# Questions and answers at a helical face of ferredoxin: what does a nanobody need here?

The target is ferredoxin from Sphingobacterium, and the binder is a nanobody. The site poses a mixed problem. Two helices offer a greasy surface (F31, L35, F72, Y76), but polar groups surround it: K28, Q34, H39 and stretches of exposed backbone. A binder has to cover the first without leaving the second unsatisfied.

The structures and the direction of every change in binding are computed, and no experiment has confirmed them.

Target sequence: MILNANKLVAMKVRQVLIFKSSVKTKDKKNFLMQLVKTHLPQVQDATVDLDDEDAIFRFETEECCVDYLTNFLRSYGIQVDFLDRFVVA

Starting nanobody, numbered straight along its chain: QVQLVESGGGLVQAGASLRLSCAASGSIGNIDNILMGWYRQAPGKQRELVAAIIIDTGATNYADSVKGRFTISRDRAKNMVYLQMNSLKPEDTAVYYCNFLGTEGASLFKSWGQGTQVTVSS

In silico complex, binder last:
């Protein structure tokens, strides 16, 4: 179903941001998840797949600044590289 | 304002240990979600993370180069963090900076210490 253009502009759009990450251990995953919870309250959900070779890191947010998030995480030792973005209605 | 004071640096031989301390002071009572850490910068190099700790939970993160040798810890009552550095190597030579990150309302708050020199001779 295609939303009316005016209605779409009036709605906050929930997005999923996908990153490749350096998070390879349970300890680093625990730190990352707590860091997101405490310092990035605009993130509605976050997960890390430790079984994935790229340690795919997934964020759901209605407010997104990929550069800010990338730089913030890198400053605390979490290397991430942005891969893709999806809109979730 | 939060001010950070590092101490405990010095000159030691390879294989020795040092313990760094960072005292946070000032208007801390209005700051939530405190994360503290240690960064280091060697001459001609970029500042890099050494270790970080989330004050409320004790969750830690370490640079790969120091994991197993360095331990970050905290004393919540004194607003202190410590870095125990064991099995020191010449490549650990740097100025070590304490960092404070927290939230004040909806805003992020960040503060840096002035640094303490650690020199490890062979």
């Amino acid at each position: 179903m295609i939303l009316n253009a005016n209605k779409l502009v009036a709605m906050k759009v929930r997005q999923v941001l996908i990153f490749k990450s350096s998070v390879k251990t349970k300890d680093k995953k625990n730190f990352l998840m707590q860091l997101v919870k405490t310092h990035l309250p605009q993130v509605q959900d976050a997960t890390v797949d430790l079984d994935d070779e790229d340690a795919i890191f997934r964020f759901e947010t209605e407010e997104c600044c990929v550069d800010y998030l990338t730089n913030f995480l890198r400053s605390y030792g979490i290397q991430v590289d942005f891969l893709d973005r999806f809109v979730v209605a | 304002q939060v001010q950070l004071v590092e101490s405990g640096g010095g000159l030691v031989q390879a294989g020795a240990s040092l313990r760094l301390s960072c005292a946070a002071s000032g208007s801390i009572g209005n700051i939530d979600n405190i994360l503290m850490g240690w960064y280091r910068q060697a001459p001609g190099k970029q500042r890099e993370l050494v270790a970080a700790i989330i004050i409320d939970t004790g969750a830690t993160n370490y640079a790969d180069s120091v994991k197993g040798r360095f331990t970050i810890s905290r004393d919540r009552a004194k607003n202190m963090v410590y870095l125990q550095m064991n099995s020191l190597k010449p490549e650990d030579t740097a100025v070590y900076y304490c960092n404070f990150l927290g939230t004040e309302g909806a805003s992020l708050f960040k503060s840096w210490g002035q640094g303490t020199q650690v020199t490890v001779s062979s």

In the starting model, L35, A52 and I54 of the binder cover the target's F31, while L101 reaches H39, F72 and Y76. N33, T57, N61 and N99 supply hydrogen bonds around them. Each variant below is built on the best design so far.

## 1. N33T and L101Q

What's the binding verdict on N33T with L101Q? In CDR1, N33 hydrogen-bonds through its side chain to the backbone of the target's T38, and through its own backbone to H39. In CDR3, L101 packs against H39, F72 and Y76.

Result: Unfavorable; weaker binding is predicted, and the best design so far stays. The model settles on no reliable pose, so new contacts can't be read. Swapping greasy L101 for polar Q probably suits F72 poorly, but the two changes are not separated.

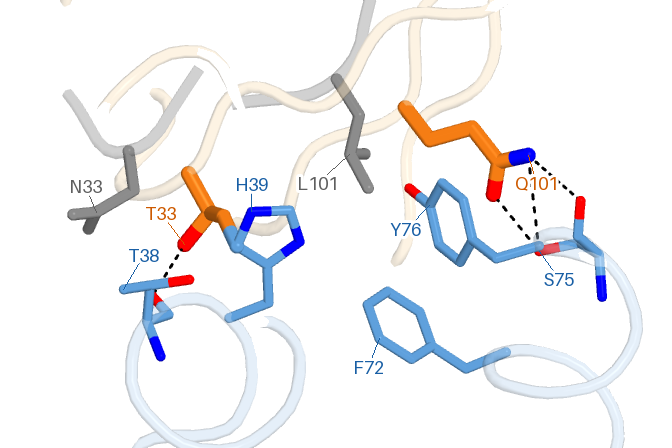
Close-up of N33T and L101Q near target residues T38, H39, F72, S75 and Y76, with the old side chains gray, the new ones orange and the target blue. In every panel, a dashed line is a polar contact in that particular model; the text counts only contacts that most of the models share.

## 2. N61D and N99D

Determine whether binding rises after N61D and N99D. N61, in CDR2, hydrogen-bonds to the target's K28 and to the backbone of Y76, and also packs on F31. N99, in CDR3, hydrogen-bonds to Y76.

Result: No, it is predicted to fall, and the best design so far stays. The pose is again unreliable. A negative charge might have suited K28, so the likelier cost is the loss of asparagine's amide, which can both give and accept hydrogen bonds.

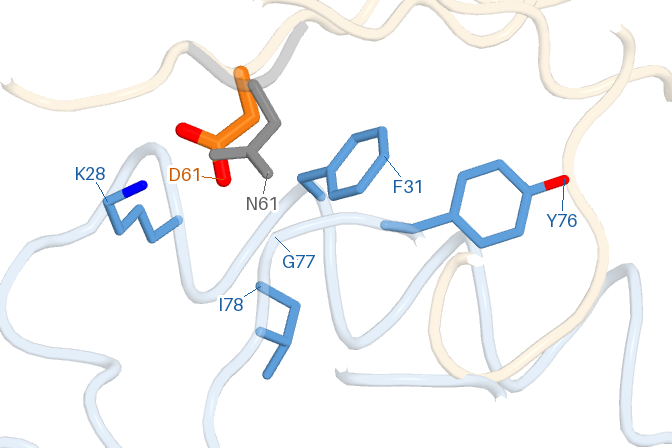
Close-up of N61D, laid onto the earlier design's pose, with target residues K28, F31, Y76, G77 and I78.

## 3. I54F and T60V

Choose one label for I54F with T60V: beneficial, detrimental, or neutral. Both sit in CDR2. I54 packs on the target's F31 and Q34, while T60 only grazes D27 and F31.

Result: Beneficial, by a large predicted margin; this variant becomes the best design so far. F54 keeps F31 and Q34 and adds the target's L35 and H39, whereas V60 touches no more than T60 did. The wider aromatic ring probably covers more of the greasy surface, though T60V was not tested alone.

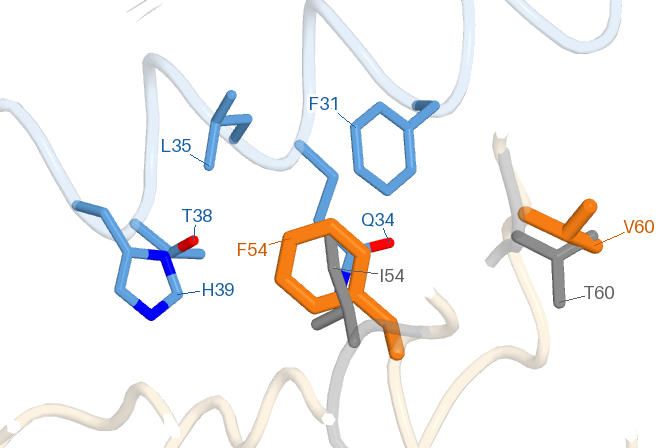
Close-up of I54F and T60V with target residues F31, Q34, L35, T38 and H39.

## 4. T57L, V60L and A106F

What's the binding verdict on T57L, V60L and A106F together? T57 hydrogen-bonds to the target's Q34 and packs on it. V60 grazes D27 and F31, and A106, in CDR3, has no steady contact.

Result: Unfavorable; weaker binding is predicted, and the best design so far stays. L57 still packs on Q34 but cannot hydrogen-bond to it, a plausible cost. L60 and F106 gain nothing visible, and the three effects cannot be told apart.

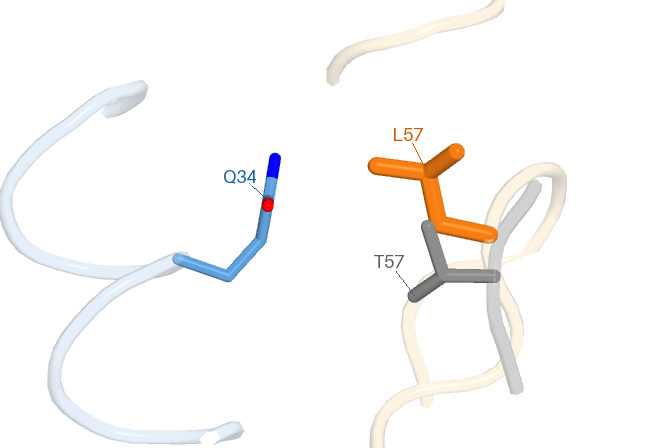
Close-up of T57L with target residue Q34.

## 5. G102R

Determine whether binding rises after G102R. G102 lies in CDR3, where it makes only slight contact with the target's H39.

Result: No, it is predicted to fall, and the best design so far stays. R102 touches H39 as slightly as glycine did. Nearby, T103 gains a hydrogen bond to the backbone of T38, while N33 loses its packing there. A long, charged side chain without a partner is probably a burden.

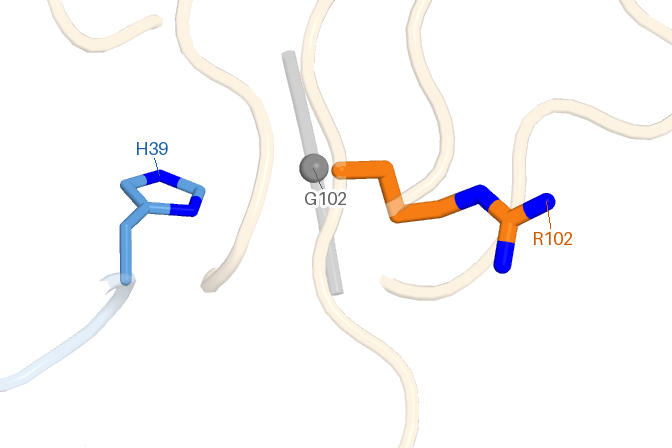
Close-up of G102R with target residue H39.

## 6. L35P and A52T

Choose one label for L35P with A52T: beneficial, detrimental, or neutral. The binder's L35, in CDR1, packs on the target's F31 and Y76. A52, in CDR2, packs on F31 as well.

Result: Detrimental, with a large predicted loss; the best design so far stays. No dependable pose emerges. Proline is rigid and T52 is larger and more polar than alanine, so either could disturb the cover over F31.

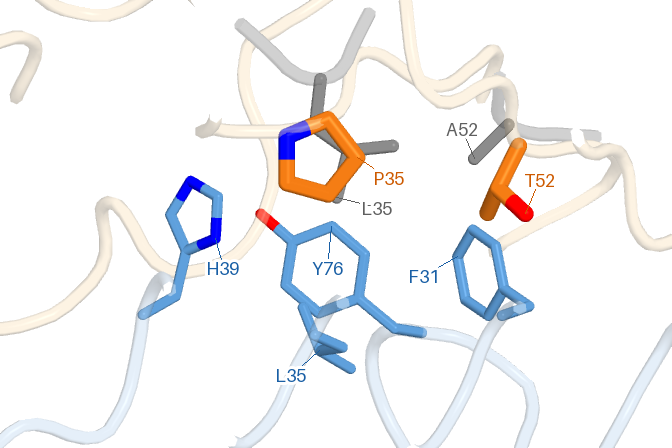
Close-up of L35P and A52T, laid onto the earlier design's pose, with target residues F31, L35, H39 and Y76.

## 7. F54Y, D56W and T103M

What's the binding verdict on F54Y, D56W and T103M? F54 packs on the target's F31, Q34, L35 and H39. D56 grazes Q34, and T103 packs on H39.

Result: Unfavorable; much weaker binding is predicted, and the best design so far stays. The modelled pose is not trustworthy. Y54 brings a polar hydroxyl to a largely greasy contact, and W56 is far bulkier than aspartate, but the blame cannot be divided.

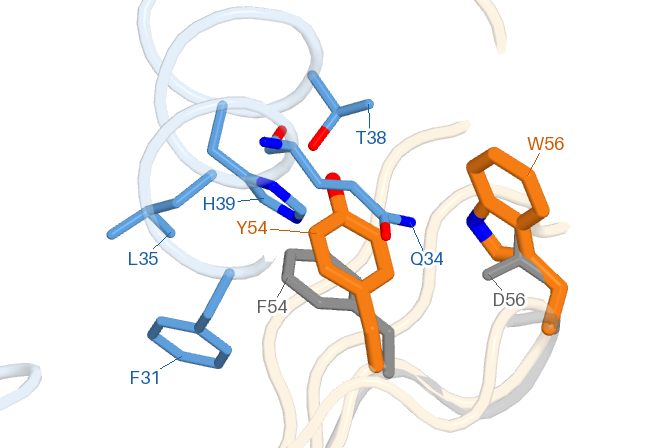
Close-up of F54Y and D56W, laid onto the earlier design's pose, with target residues F31, Q34, L35, T38 and H39.

## 8. A59V

Determine whether binding rises after A59V. A59, in CDR2, makes only slight contact with the target's F31 and Q34.

Result: Yes, it is predicted to rise, and this variant becomes the best design so far. V59 now packs properly on F31. Since this is the only change, the gain belongs to it, probably because a slightly larger greasy side chain covers more of the aromatic ring.

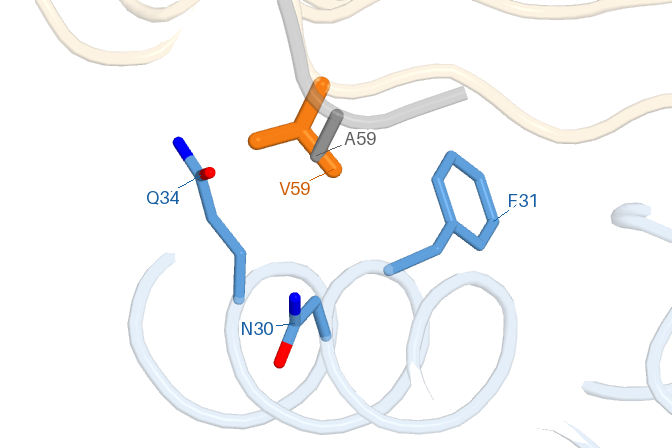
Close-up of A59V with target residues N30, F31 and Q34.

## 9. L101H and L108H

Choose one label for L101H with L108H: beneficial, detrimental, or neutral. Both lie in CDR3. L101 packs on the target's H39, F72 and Y76, and L108 packs on H39.

Result: Beneficial, as predicted; this variant becomes the best design so far. H101 keeps H39 and F72, hydrogen-bonds to Y76, and bonds to H39 through its own backbone. H108 still packs on H39. T103 gains a bond to the backbone of T38, while N33 loses its backbone bond to H39 and N99 its bond to Y76. Histidine is both aromatic and polar, which probably suits this mixed corner.

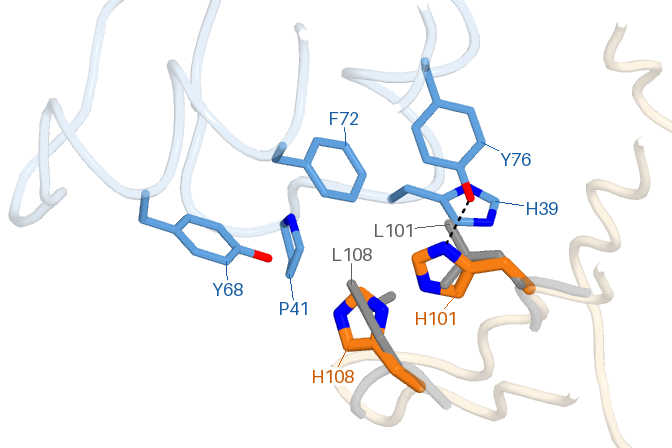
Close-up of L101H and L108H with target residues H39, P41, Y68, F72 and Y76.

## 10. G102Q

What's the binding verdict on G102Q? G102 still only grazes the target's H39.

Result: Indifferent; no real change is predicted, and the best design so far stays. Q102 touches H39 no more than glycine did. N33 regains its backbone bond to H39 but loses its packing on T38. Beside G102R, this hints that charge matters more than length here, although the two were tried in different designs.

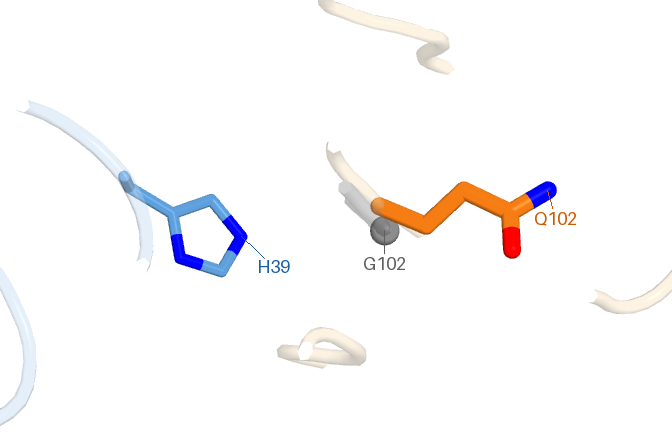
Close-up of G102Q with target residue H39.

## 11. L35S and V59P

Determine whether binding rises after L35S and V59P. The binder's L35 packs on the target's F31 and Y76, and V59 packs on F31.

Result: No, it is predicted to fall, and the best design so far stays. P59 actually touches more, reaching N30, F31 and Q34. S35, however, only grazes H39 and Y76, T57 loses its bond to Q34, and T103 loses its contacts with T38 and H39. Small, polar serine probably leaves F31 poorly covered.

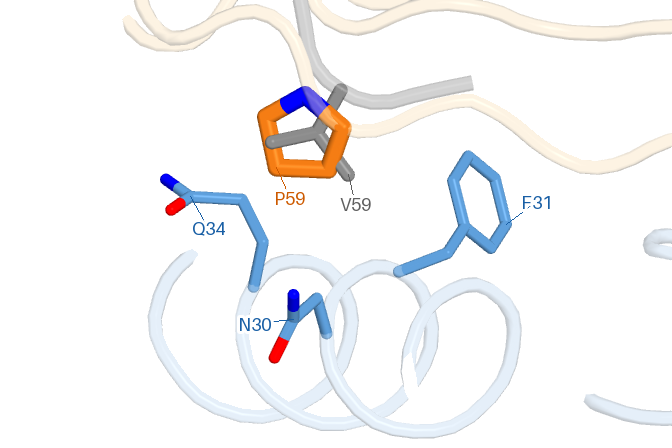
Close-up of V59P with target residues N30, F31 and Q34.

## 12. F54I and V60I

Choose one label for F54I with V60I: beneficial, detrimental, or neutral. F54 packs on the target's F31, Q34 and L35, while V60 grazes D27 and F31.

Result: Detrimental, as predicted; the best design so far stays. I54 keeps F31 and Q34 but loses the target's L35, and I60 grazes only F31. V59 gains Q34, while H108 loses H39. Isoleucine probably reaches less far than phenylalanine, which agrees with the earlier I54F variant.

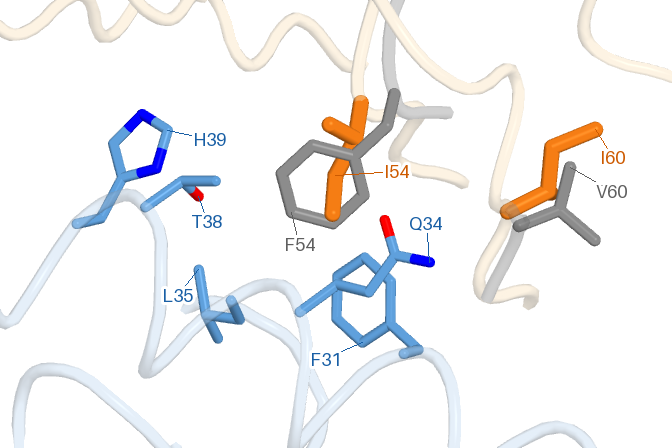
Close-up of F54I and V60I with target residues F31, Q34, L35, T38 and H39.

## 13. F54L and T103Y

What's the binding verdict on F54L with T103Y? F54 packs on the target's F31, Q34 and L35. T103 hydrogen-bonds to the backbone of T38 and packs on H39.

Result: Unfavorable; much weaker binding is predicted, and the best design so far stays. No reliable pose appears. Y103 is much larger than threonine and may not fit, but this variant alone cannot separate it from L54.

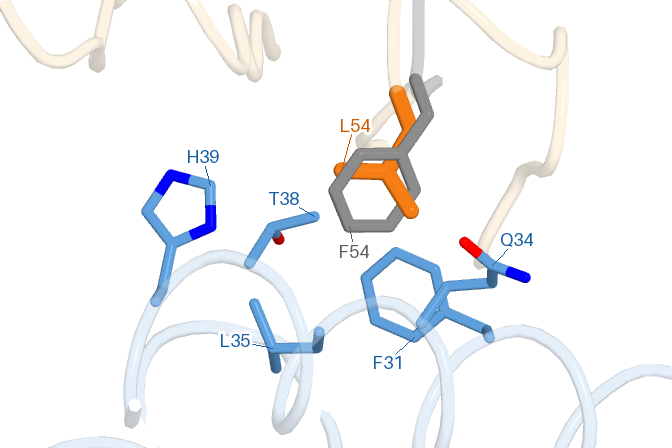
Close-up of F54L with target residues F31, Q34, L35, T38 and H39.

## 14. L35Y, F54Y and T57Y

Determine whether binding rises after L35Y, F54Y and T57Y. The binder's L35 packs on the target's F31 and Y76, F54 on F31, Q34 and L35, and T57 both packs on and hydrogen-bonds to Q34.

Result: No, it is predicted to fall steeply, and the best design so far stays. The pose is not dependable. Three tyrosines bring extra bulk and hydroxyls into close-packed contacts, a likely but unseparated cause.

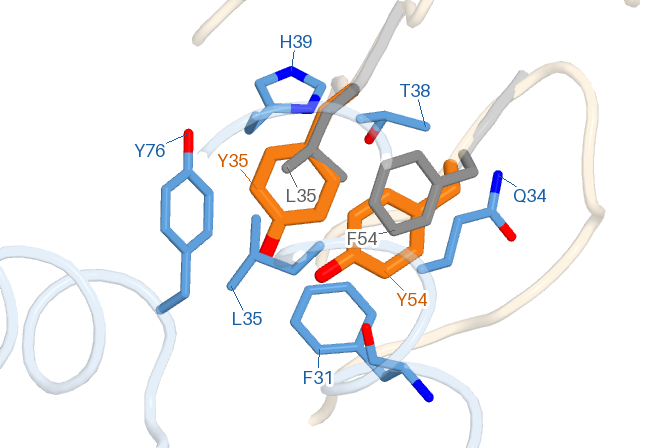
Close-up of L35Y and F54Y, laid onto the earlier design's pose, with target residues F31, Q34, L35, T38, H39 and Y76.

## 15. F54L and V59N

Choose one label for F54L with V59N: beneficial, detrimental, or neutral. F54 packs on the target's F31, Q34 and L35, and V59 on F31.

Result: Neutral, as predicted; the best design so far stays. L54 keeps all three contacts and N59 keeps F31. N33 gains bonds to T38 and H39, while T57 loses Q34 and T103 loses the backbone of T38. These exchanges may roughly cancel.

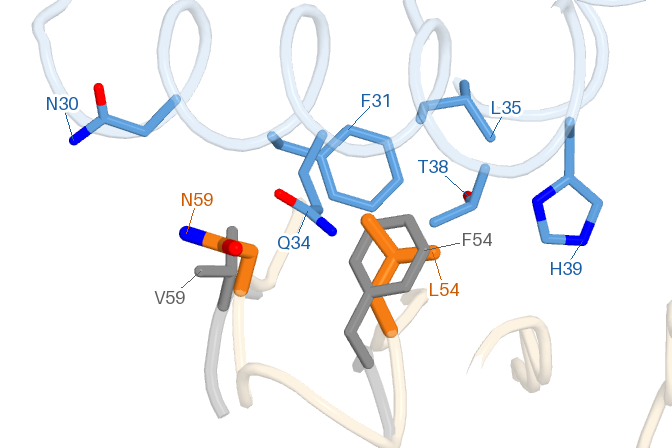
Close-up of F54L and V59N with target residues N30, F31, Q34, L35, T38 and H39.

## 16. F54L, N99L and H101N

What's the binding verdict on F54L, N99L and H101N? F54 packs on the target's F31, Q34 and L35. N99 now only grazes Y76, while H101 bonds to H39 and Y76 and packs on H39 and F72.

Result: Unfavorable; much weaker binding is predicted, and the best design so far stays. The pose is unreliable. Losing the aromatic ring of H101 is a plausible cause, though not an isolated one.

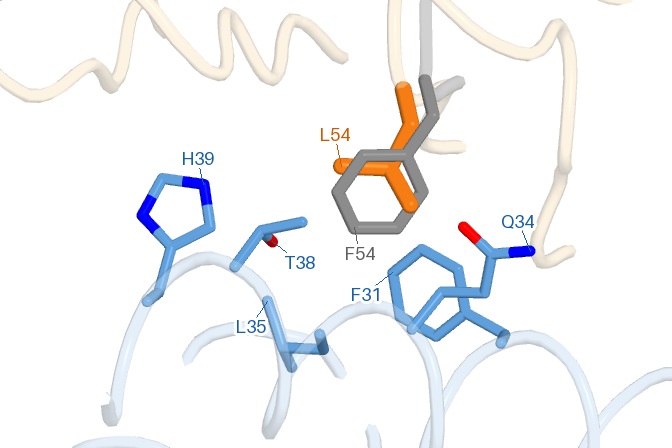
Close-up of F54L with target residues F31, Q34, L35, T38 and H39.

## 17. D32K, D56I and A106Y

Determine whether binding rises after D32K, D56I and A106Y. D32, in CDR1, and D56, in CDR2, have no steady contact with the target. A106, in CDR3, grazes P41.

Result: Yes, it is predicted to rise, and this variant becomes the best design so far. Y106 now packs on P41, probably because its large aromatic ring offers more surface than alanine's methyl. K32 and I56 still touch nothing steadily, so the contacts don't show what they contribute.

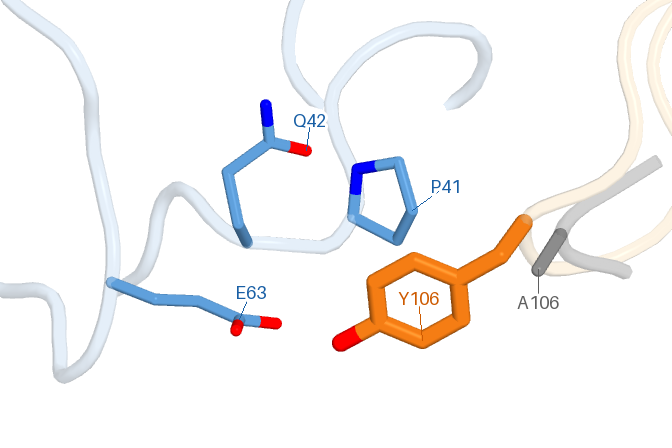
Close-up of A106Y with target residues P41, Q42 and E63.

## What does this target want from a binder?

The last variant is the best overall, and its binding is predicted to be far stronger than the starting design's.

Final nanobody: QVQLVESGGGLVQAGASLRLSCAASGSIGNIKNILMGWYRQAPGKQRELVAAIFIITGVVNYADSVKGRFTISRDRAKNMVYLQMNSLKPEDTAVYYCNFHGTEGYSHFKSWGQGTQVTVSS

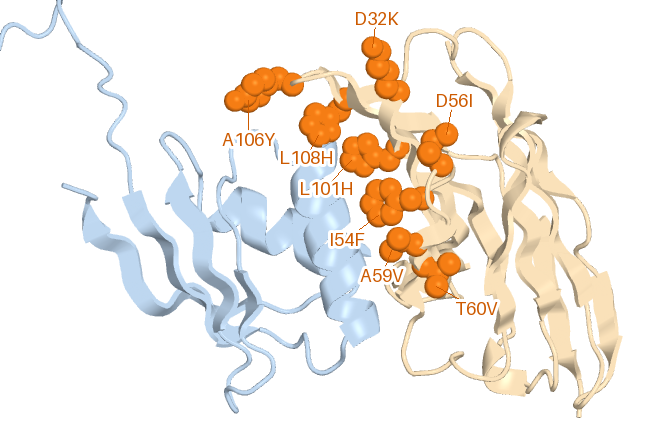
The whole final complex, with the target pale blue, the binder pale orange and the side chains that differ from the start shown as orange spheres.

The predictions favor greasy cover over the target's F31. Position 59 gives the cleanest lesson, since valine helps there on its own. Position 54 favors phenylalanine; leucine is tolerated in one pairing, while isoleucine and tyrosine appear only in weaker combinations. At position 35, leucine outlasts proline, serine and tyrosine, each tried alongside other changes.

Around that core, polar side chains seem worth keeping: T57 for Q34, N61 for K28 and the backbone of Y76, and T103 for the backbone of T38. Histidine at 101 and 108 suits the corner formed by H39, F72 and Y76, though the pair was tested only together. Tyrosine at 106 can cover P41, but its share of the final gain is unknown.

The predictions advise against arginine at 102, where glutamine makes no real difference. They also give reason for caution about adding bulk at 103 or aspartate at 61 and 99, although those changes were never tested singly.